# Designing a nanobody against Lactococcus LacA

Target, LacA: MKTHKIVLTSMATLLIVSGTFLPSAKPEATTKTVSTYAGSTIMWSKNVVTFTYSGGSISKSSAIQNSGAIFPLNMSQKGIRKTQSSSSMQTYVGTYTGSGGIPTPWGNANLISQTRSLRTIIHGNGSYSGGWIN

Starting nanobody (the binder, numbered sequentially): QVKLEESGGGLVQAGRSLRLSCAASEHISDDYLLGWFRQAPGKERESVAVIIVSNGATSYADSVKGRFTISRDNAKKTLYLQMNSLKPEDTAVYYCAAVDFGPAFADSWGQGTQVTVSS

Backbone model:
Amino acid sequence: MKTHKIVLTSMATLLIVSGTFLPSAKPEATTKTVSTYAGSTIMWSKNVVTFTYSGGSISKSSAIQNSGAIFPLNMSQKGIRKTQSSSSMQTYVGTYTGSGGIPTPWGNANLISQTRSLRTIIHGNGSYSGGWIN
Amino acid sequence: QVKLEESGGGLVQAGRSLRLSCAASEHISDDYLLGWFRQAPGKERESVAVIIVSNGATSYADSVKGRFTISRDNAKKTLYLQMNSLKPEDTAVYYCAAVDFGPAFADSWGQGTQVTVSS
């Protein structure tokens, strides 16, 4: 077979390693966007994290928040930031305040509210997980 | 998660009254907001009235202010909607809902009860 040039070079090189160098072929990097959705049909919160990974490592990432609610409820976005970072794993925490109020001439008065943190963990293999942490 | 069951819907002439009830399966804590929502055919679900359990404060949609009253009986674990001076525009499926501000902003919904207002 005339594929032996490729196969023999690869086969002989792959099976016998005697301190020689081989060209390092880095795995192609993948960029992925994932969402951690939490809350209810009445009000909800979402971390949206985009990250690039290859070979078990994360080379870059970014995150945004999204949220919504049925009036007179509200879900305010209070910021999302990276709280932990290693070559193989990164953690984002988004903070959200859910509230319900009474309309007044000067705007809604918030009469019930709670602030919670939503975690997203991304991994260098492309997997992710998340949920409320408090 | 609390289970909710609505009752009291039906067919009624314009200008008349109905009272909707919503029975809760368990005690409702101070961390809850309770409400009535409605959905007319071809329209999105909208809030009608809400009540904050901890302090009893209420809020109403503009279209029902002065005609509808939300109330609750904590001992009976029941939420009410008194609907007076009904109009054909009030025709919808009415839903009871509870939002737990304690853990994770969880909500619970009843199955809905039809209200039809004829002219």
């Amino acid at each position: 077979m005339k594929t032996h040039k490729i196969v023999l070079t690869s086969m002989a090189t792959l099976l016998i390693v005697s301190g020689t160098f081989l060209p390092s072929a880095k795995p192609e990097a993948t960029t992925k966007t994932v969402s951690t959705y939490a809350g209810s049909t009445i009000m909800w919160s979402k971390n949206v994290v985009t990250f690039t990974y290859s070979g078990g490592s994360i080379s870059k990432s970014s995150a945004i928040q999204n949220s919504g609610a049925i009036f007179p409820l509200n879900m305010s976005q209070k910021g999302i930031r990276k709280t932990q970072s290693s070559s193989s794993m990164q953690t984002y925490v988004g903070t959200y305040t859910g509230s319900g109020g009474i309309p007044t001439p000067w705007g809604n008065a918030n009469l019930i509210s709670q602030t919670r943190s939503l975690r997203t963990i991304i991994h260098g293999n492309g997997s992710y997980s998340g949920g409320w942490i408090n | 998660q609390v289970k909710l069951e609505e009752s009291g819907g039906g067919l009624v002439q314009a200008g008349r009254s109905l009272r909707l009830s919503c029975a809760a399966s368990e005690h409702i804590s101070d961390d809850y907001l309770l409400g009535w929502f409605r959905q007319a055919p071809g329209k999105e679900r909208e809030s009608v009235a809400v009540i904050i359990v901890s302090n009893g404060a209420t809020s109403y949609a503009d279209s029902v202010k002065g005609r509808f009253t939300i109330s609750r009986d904590n001992a009976k674990k029941t939420l009410y909607l008194q609907m007076n001076s009904l109009k054909p525009e009030d025709t919808a499926v009415y839903y009871c809902a509870a939002v737990d501000f304690g853990p994770a902003f969880a909500d619970s919904w009843g199955q809905g009860t039809q209200v039809t207002v004829s002219s």

All structures and effects on binding here are computed predictions, not measurements.

## Variant 1

Problem: Binder D31 (CDR1) grazes target I112, while binder F101 (CDR3) packs against target M43, L73, G98, S99, I112 and S113. If D31N and F101Y were the only changes, would predicted binding remain the same?

Solution: No, it would fall sharply, and no reliable complex emerges. Tyrosine's hydroxyl may suit this partly greasy site poorly, but neither mutation is tested alone. The starting design remains the parent sequence, the best so far.

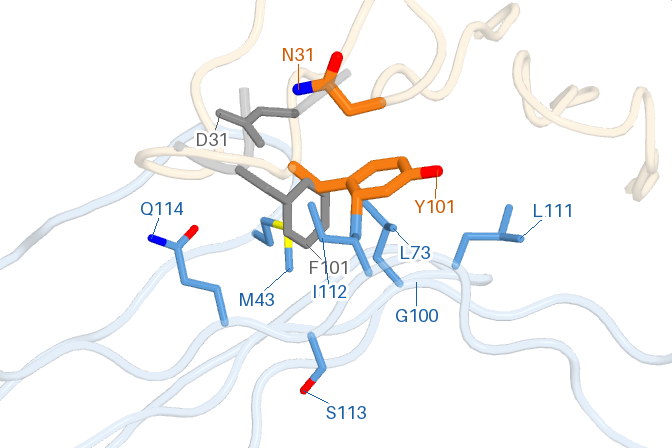
F101Y and D31N near target M43, L73 and I112, with old side chains gray, new ones orange and target residues blue. The close-ups each come from a single predicted structure, whose polar contacts are dashed; the text goes by what most predictions agree on, which may be fewer bonds.

## Variant 2

Problem: Binder A57 (CDR2) touches target I102. In CDR3, G102 hydrogen-bonds through its backbone to target R116, and A106 has no steady contact. What would you expect from A57F, G102D and A106I?

Solution: Expect roughly unchanged binding. The larger F57 also reaches target L111, while D102 loses the hydrogen bond and only brushes target Q114 and R116. I106 makes no lasting contact. Gain and loss may cancel, and the parent stays.

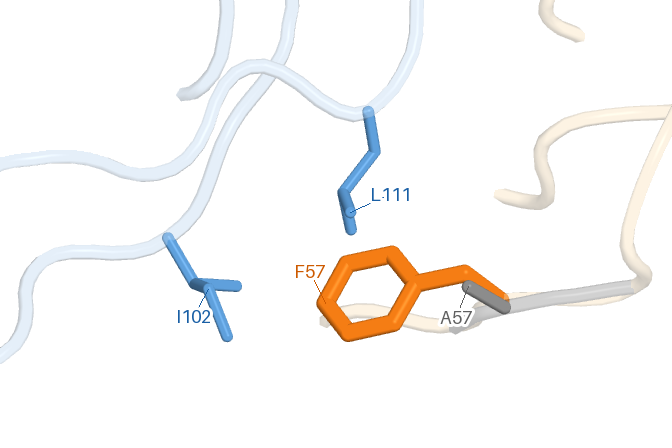
A57F beside target I102 and L111.

## Variant 3

Problem: Binder S59 (CDR2) skims target P72 and G101–P103, F101 lies against target M43 and L73, and D107 (CDR3) hydrogen-bonds to target S40, T41 and I42. Before ordering S59W, F101Y and D107L, ask: do they hurt predicted binding?

Solution: Yes, predicted binding suffers, so the parent stays. W59 packs against target F71, P72, I102 and P103. Y101 bonds to the backbone of target S99 and G100 but leaves L73. L107 still packs, yet its side chain cannot hydrogen-bond, and binder W109 also loses its bond to target T41. These polar losses may outweigh the added packing.

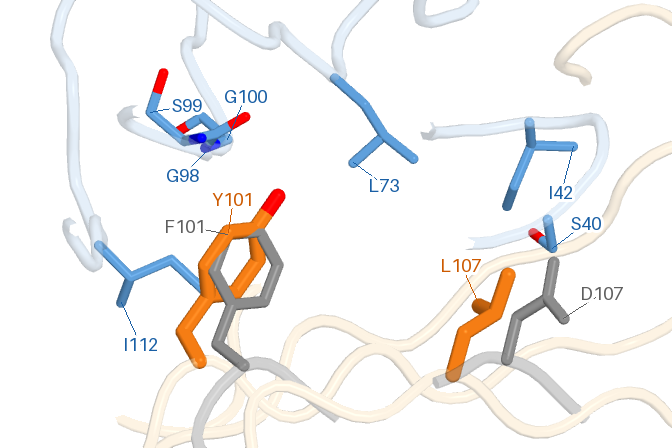
F101Y and D107L with target S40, I42, L73, S99 and G100.

## Variant 4

Problem: In the binder's CDR3, V99 touches target I42, F101 covers target M43 and L73, and G102 bonds to target R116. Is V99S with F101N and G102S a predicted upgrade?

Solution: No, it is a large downgrade, with no dependable placement on the target. Small polar side chains probably cannot replace the lost hydrophobic surface. The parent is kept.

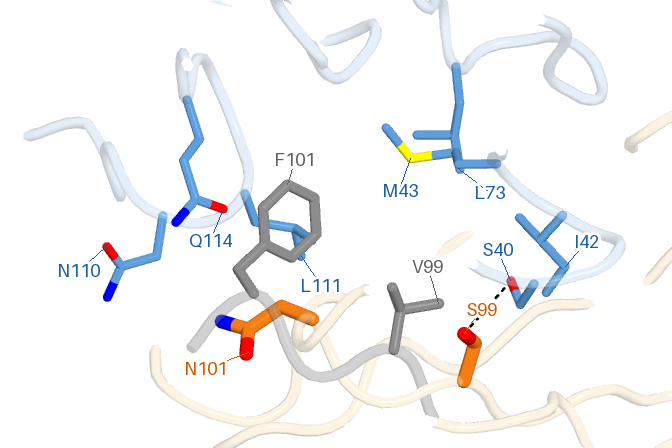
F101N and V99S near target I42, M43 and L73.

## Variant 5

Problem: Binder F105 (CDR3) packs against target M43, M75, G98, Q114, R116 and W132, sharing M43 and G98 with binder F101. Should F101H with F105L be considered a predicted downgrade?

Solution: Yes, a severe one, and the docking becomes uncertain. Histidine is more polar and leucine lacks a flat ring, so the pair may fill this surface poorly. The parent stands.

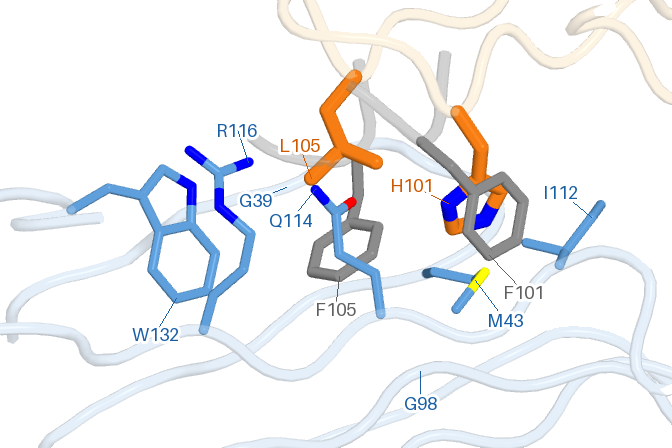
F101H and F105L near target M43, I112, R116 and W132.

## Variant 6

Problem: Binder I52 (CDR2) rests on target L111 and I112, G102 bonds to target R116, and F105 reaches target M75 and W132. With I52V, G102D and F105I, would predicted binding hold steady?

Solution: No, it would drop steeply, leaving no trustworthy model. G102D is tolerated in variant 2, which points toward the smaller side chains at 52 and 105. The parent is unchanged.

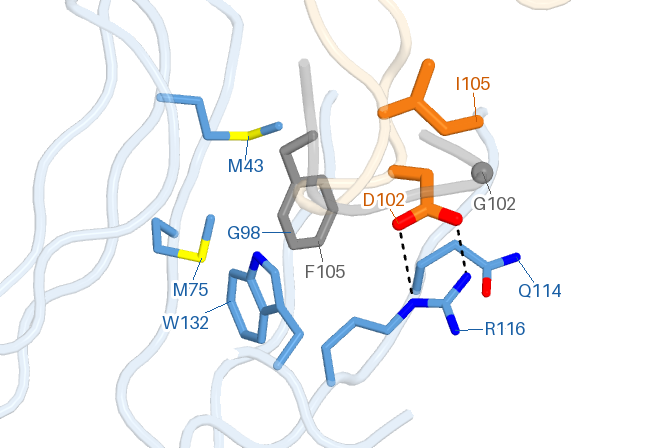
F105I and G102D near target M75, R116 and W132.

## Variant 7

Problem: Binder F101 and F105 both press on target M43 and G98. What would you expect from F101L and F105H?

Solution: Expect much weaker binding, with no convincing complex. Swapping variant 5's substitutions fares similarly, suggesting that at least one site needs phenylalanine's broad, nonpolar ring. The parent remains.

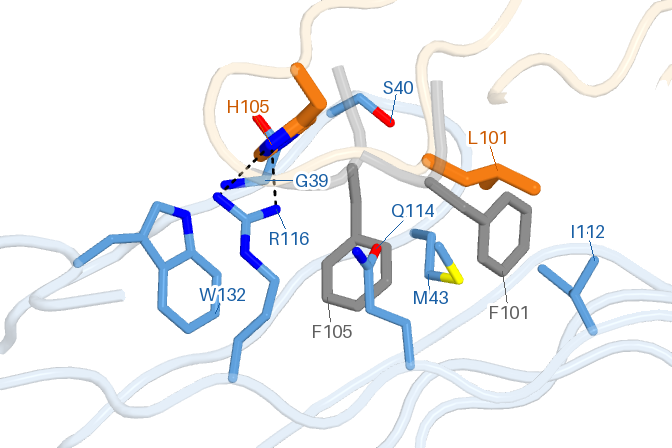
F101L and F105H near target M43, I112, R116 and W132.

## Variant 8

Problem: In CDR3, binder P103 grazes target R116, and A106 has no steady partner. Do P103F and A106L hurt predicted binding?

Solution: No, they help, and this becomes the parent sequence. F103 still only grazes R116, L106 finds no steady partner, and binder A57 loses target I102. The contacts do not explain the gain.

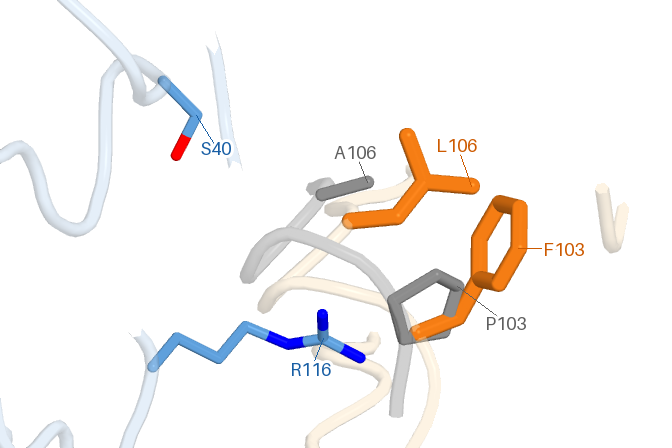
P103F and A106L with target S40 and R116.

## Variant 9

Problem: Binder A57 now just brushes target L111, while A104 (CDR3) packs against target R116 and W132. Is A57S with A104L a predicted upgrade?

Solution: No, it is a sideways move, and neither mutation is kept. S57 has no lasting contact, and L104 touches the same residues as alanine, so its extra bulk seems to add little.

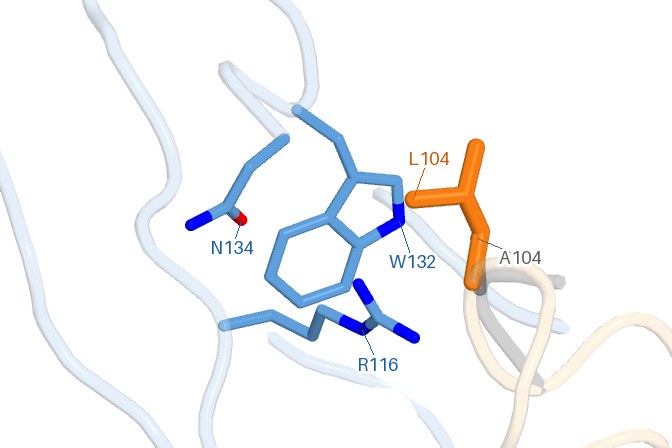
A104L beside target R116, W132 and N134.

## Variant 10

Problem: Binder F105 sits against target M43, M75 and W132, and D107 hydrogen-bonds to target S40 and T41. Should F105E with D107F count as a predicted downgrade?

Solution: Yes, a large one, without a credible bound arrangement. The pair puts charge on a largely hydrophobic patch and removes a hydrogen-bonding side chain; either could be costly. The parent stays.

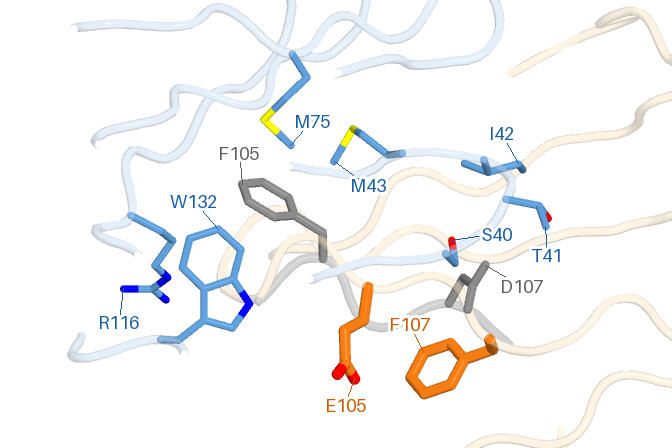
F105E and D107F near target S40, T41, M43 and W132.

## Variant 11

Problem: Binder S54 (CDR2) has no steady contact, while D107 bonds to target S40 and T41 and packs against I42. With S54R and D107Q, would predicted binding remain the same?

Solution: No, it would increase, and both mutations carry forward. Q107 bonds to target S40 and the backbone of S40 and M43, and packs against G39 and I42. Its longer amide, both donor and acceptor, plausibly suits this backbone. R54 makes no steady contact, though it could contribute indirectly.

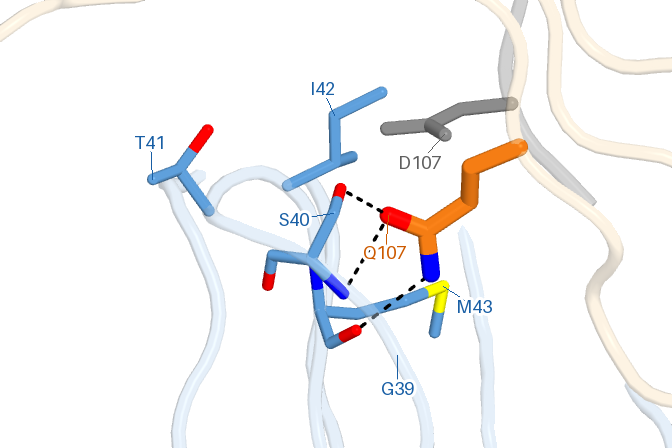
D107Q beside target G39 through M43.

## Variant 12

Problem: Binder D30 and D31 (CDR1) skim target I112, and A104 rests on target W132. What would you expect from D30S, D31N and A104P?

Solution: Expect stronger binding, probably; this is the new parent. P104 adds a backbone hydrogen bond to W132, binder F103 now packs against target R116 and W132, and binder V99 gains target M43. Proline may brace the loop favorably. S30 and N31 still only skim I112, but losing their negative charges could also matter.

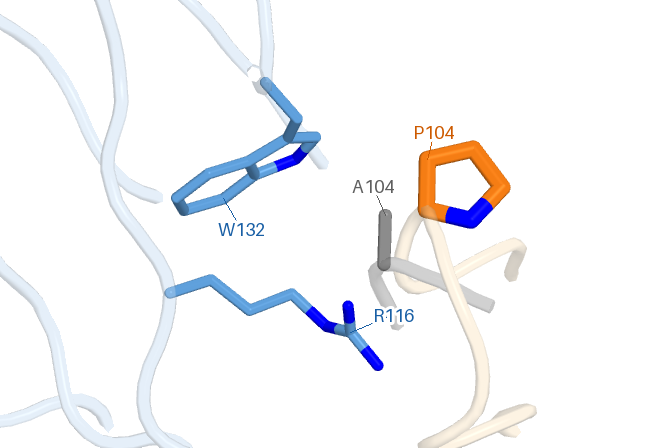
A104P beside target R116 and W132.

## Variant 13

Problem: Binder F101 covers target M43, L73 and I112 and now bonds through its backbone to R116. Binder F105 contacts target M75 and W132. Do F101W and F105N hurt predicted binding?

Solution: Yes, badly, and no reliable complex forms. Tryptophan may crowd its site, while asparagine offers little hydrophobic surface. The parent is retained.

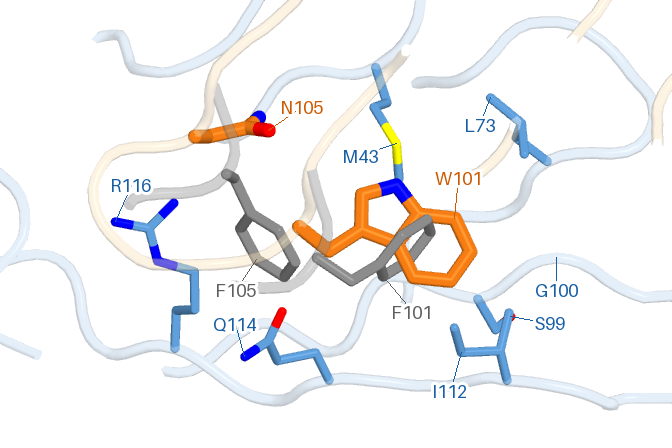
F101W and F105N near target M43, L73, I112 and R116.

## Variant 14

Problem: Binder I52 packs against target L111 and I112, N55 (CDR2) has no steady partner, and F103 lies along target R116 and W132–N134. Is I52T with N55G and F103K a predicted upgrade?

Solution: No, it is a large downgrade. T52 keeps only L111, and neither G55 nor K103 holds a contact. Lost hydrophobic packing is a likely cause, and target R116 may repel the lysine. The parent stays.

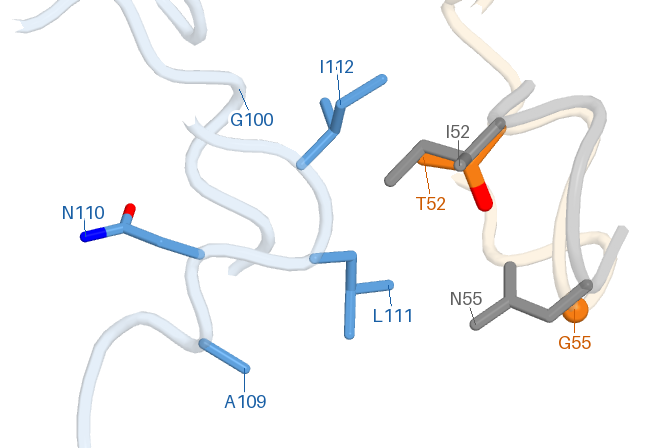
I52T and N55G near target L111 and I112.

## Variant 15

Problem: Binder V99 touches target I42 and M43, F105 spans target M43, M75, Q114, R116 and W132, and S108 (CDR3) grazes target I42. Should V99L with F105Y and S108R be considered a predicted downgrade?

Solution: Yes, a steep one, so the parent stands. Y105 retains only M43 and R116, L99 trades M43 for L73, and R108 has no steady contact. Binder F101 loses target L73, and P104 loses its bond to target W132. The added bulk may displace the loop.

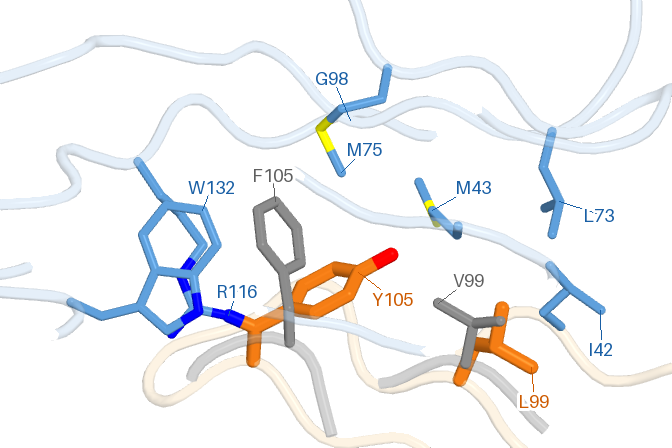
F105Y and V99L near target I42, M43, L73, M75 and W132.

## The final design

Variant 12 is the best overall, carrying D30S, D31N, S54R, P103F, A104P, A106L and D107Q. It is predicted to bind far better than the starting design, with a confidently modelled interface.

Final sequence: QVKLEESGGGLVQAGRSLRLSCAASEHISSNYLLGWFRQAPGKERESVAVIIVRNGATSYADSVKGRFTISRDNAKKTLYLQMNSLKPEDTAVYYCAAVDFGFPFLQSWGQGTQVTVSS

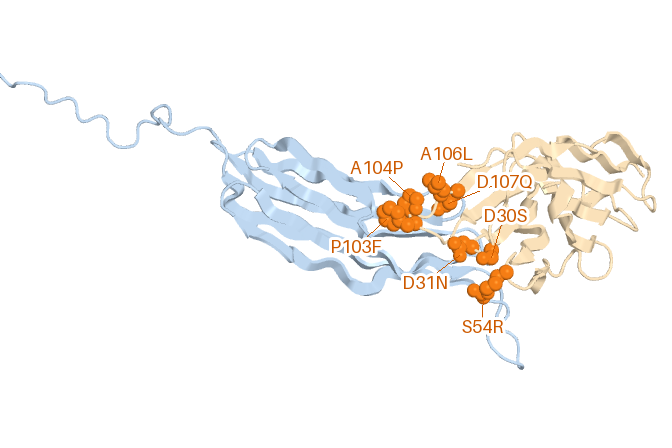
The final complex, with the target pale blue, the binder pale orange and side chains that differ from the start as orange spheres.

## What LacA wants from a binder

The predictions favor phenylalanine at binder positions 101 and 105, covering target M43, L73, M75, I112 and W132. Every variant replacing either does worse, although always alongside other mutations.

Around that core, they favor binder F103 and P104 against target W132, and a hydrogen-bonding residue at 107, preferably glutamine, facing target G39–M43. Hydrophobic binder I52 and V99 add packing. Binder L33, F37, V50 and W109 cover target I42 and I70–L73, and binder S47 bonds to the target's F71 backbone; these go untested.

The predictions argue against polar, smaller or bulkier replacements for the core phenylalanines, greasy side chains at 107, and trading the hydrophobic contacts at 52 and 103 for polar or charged groups.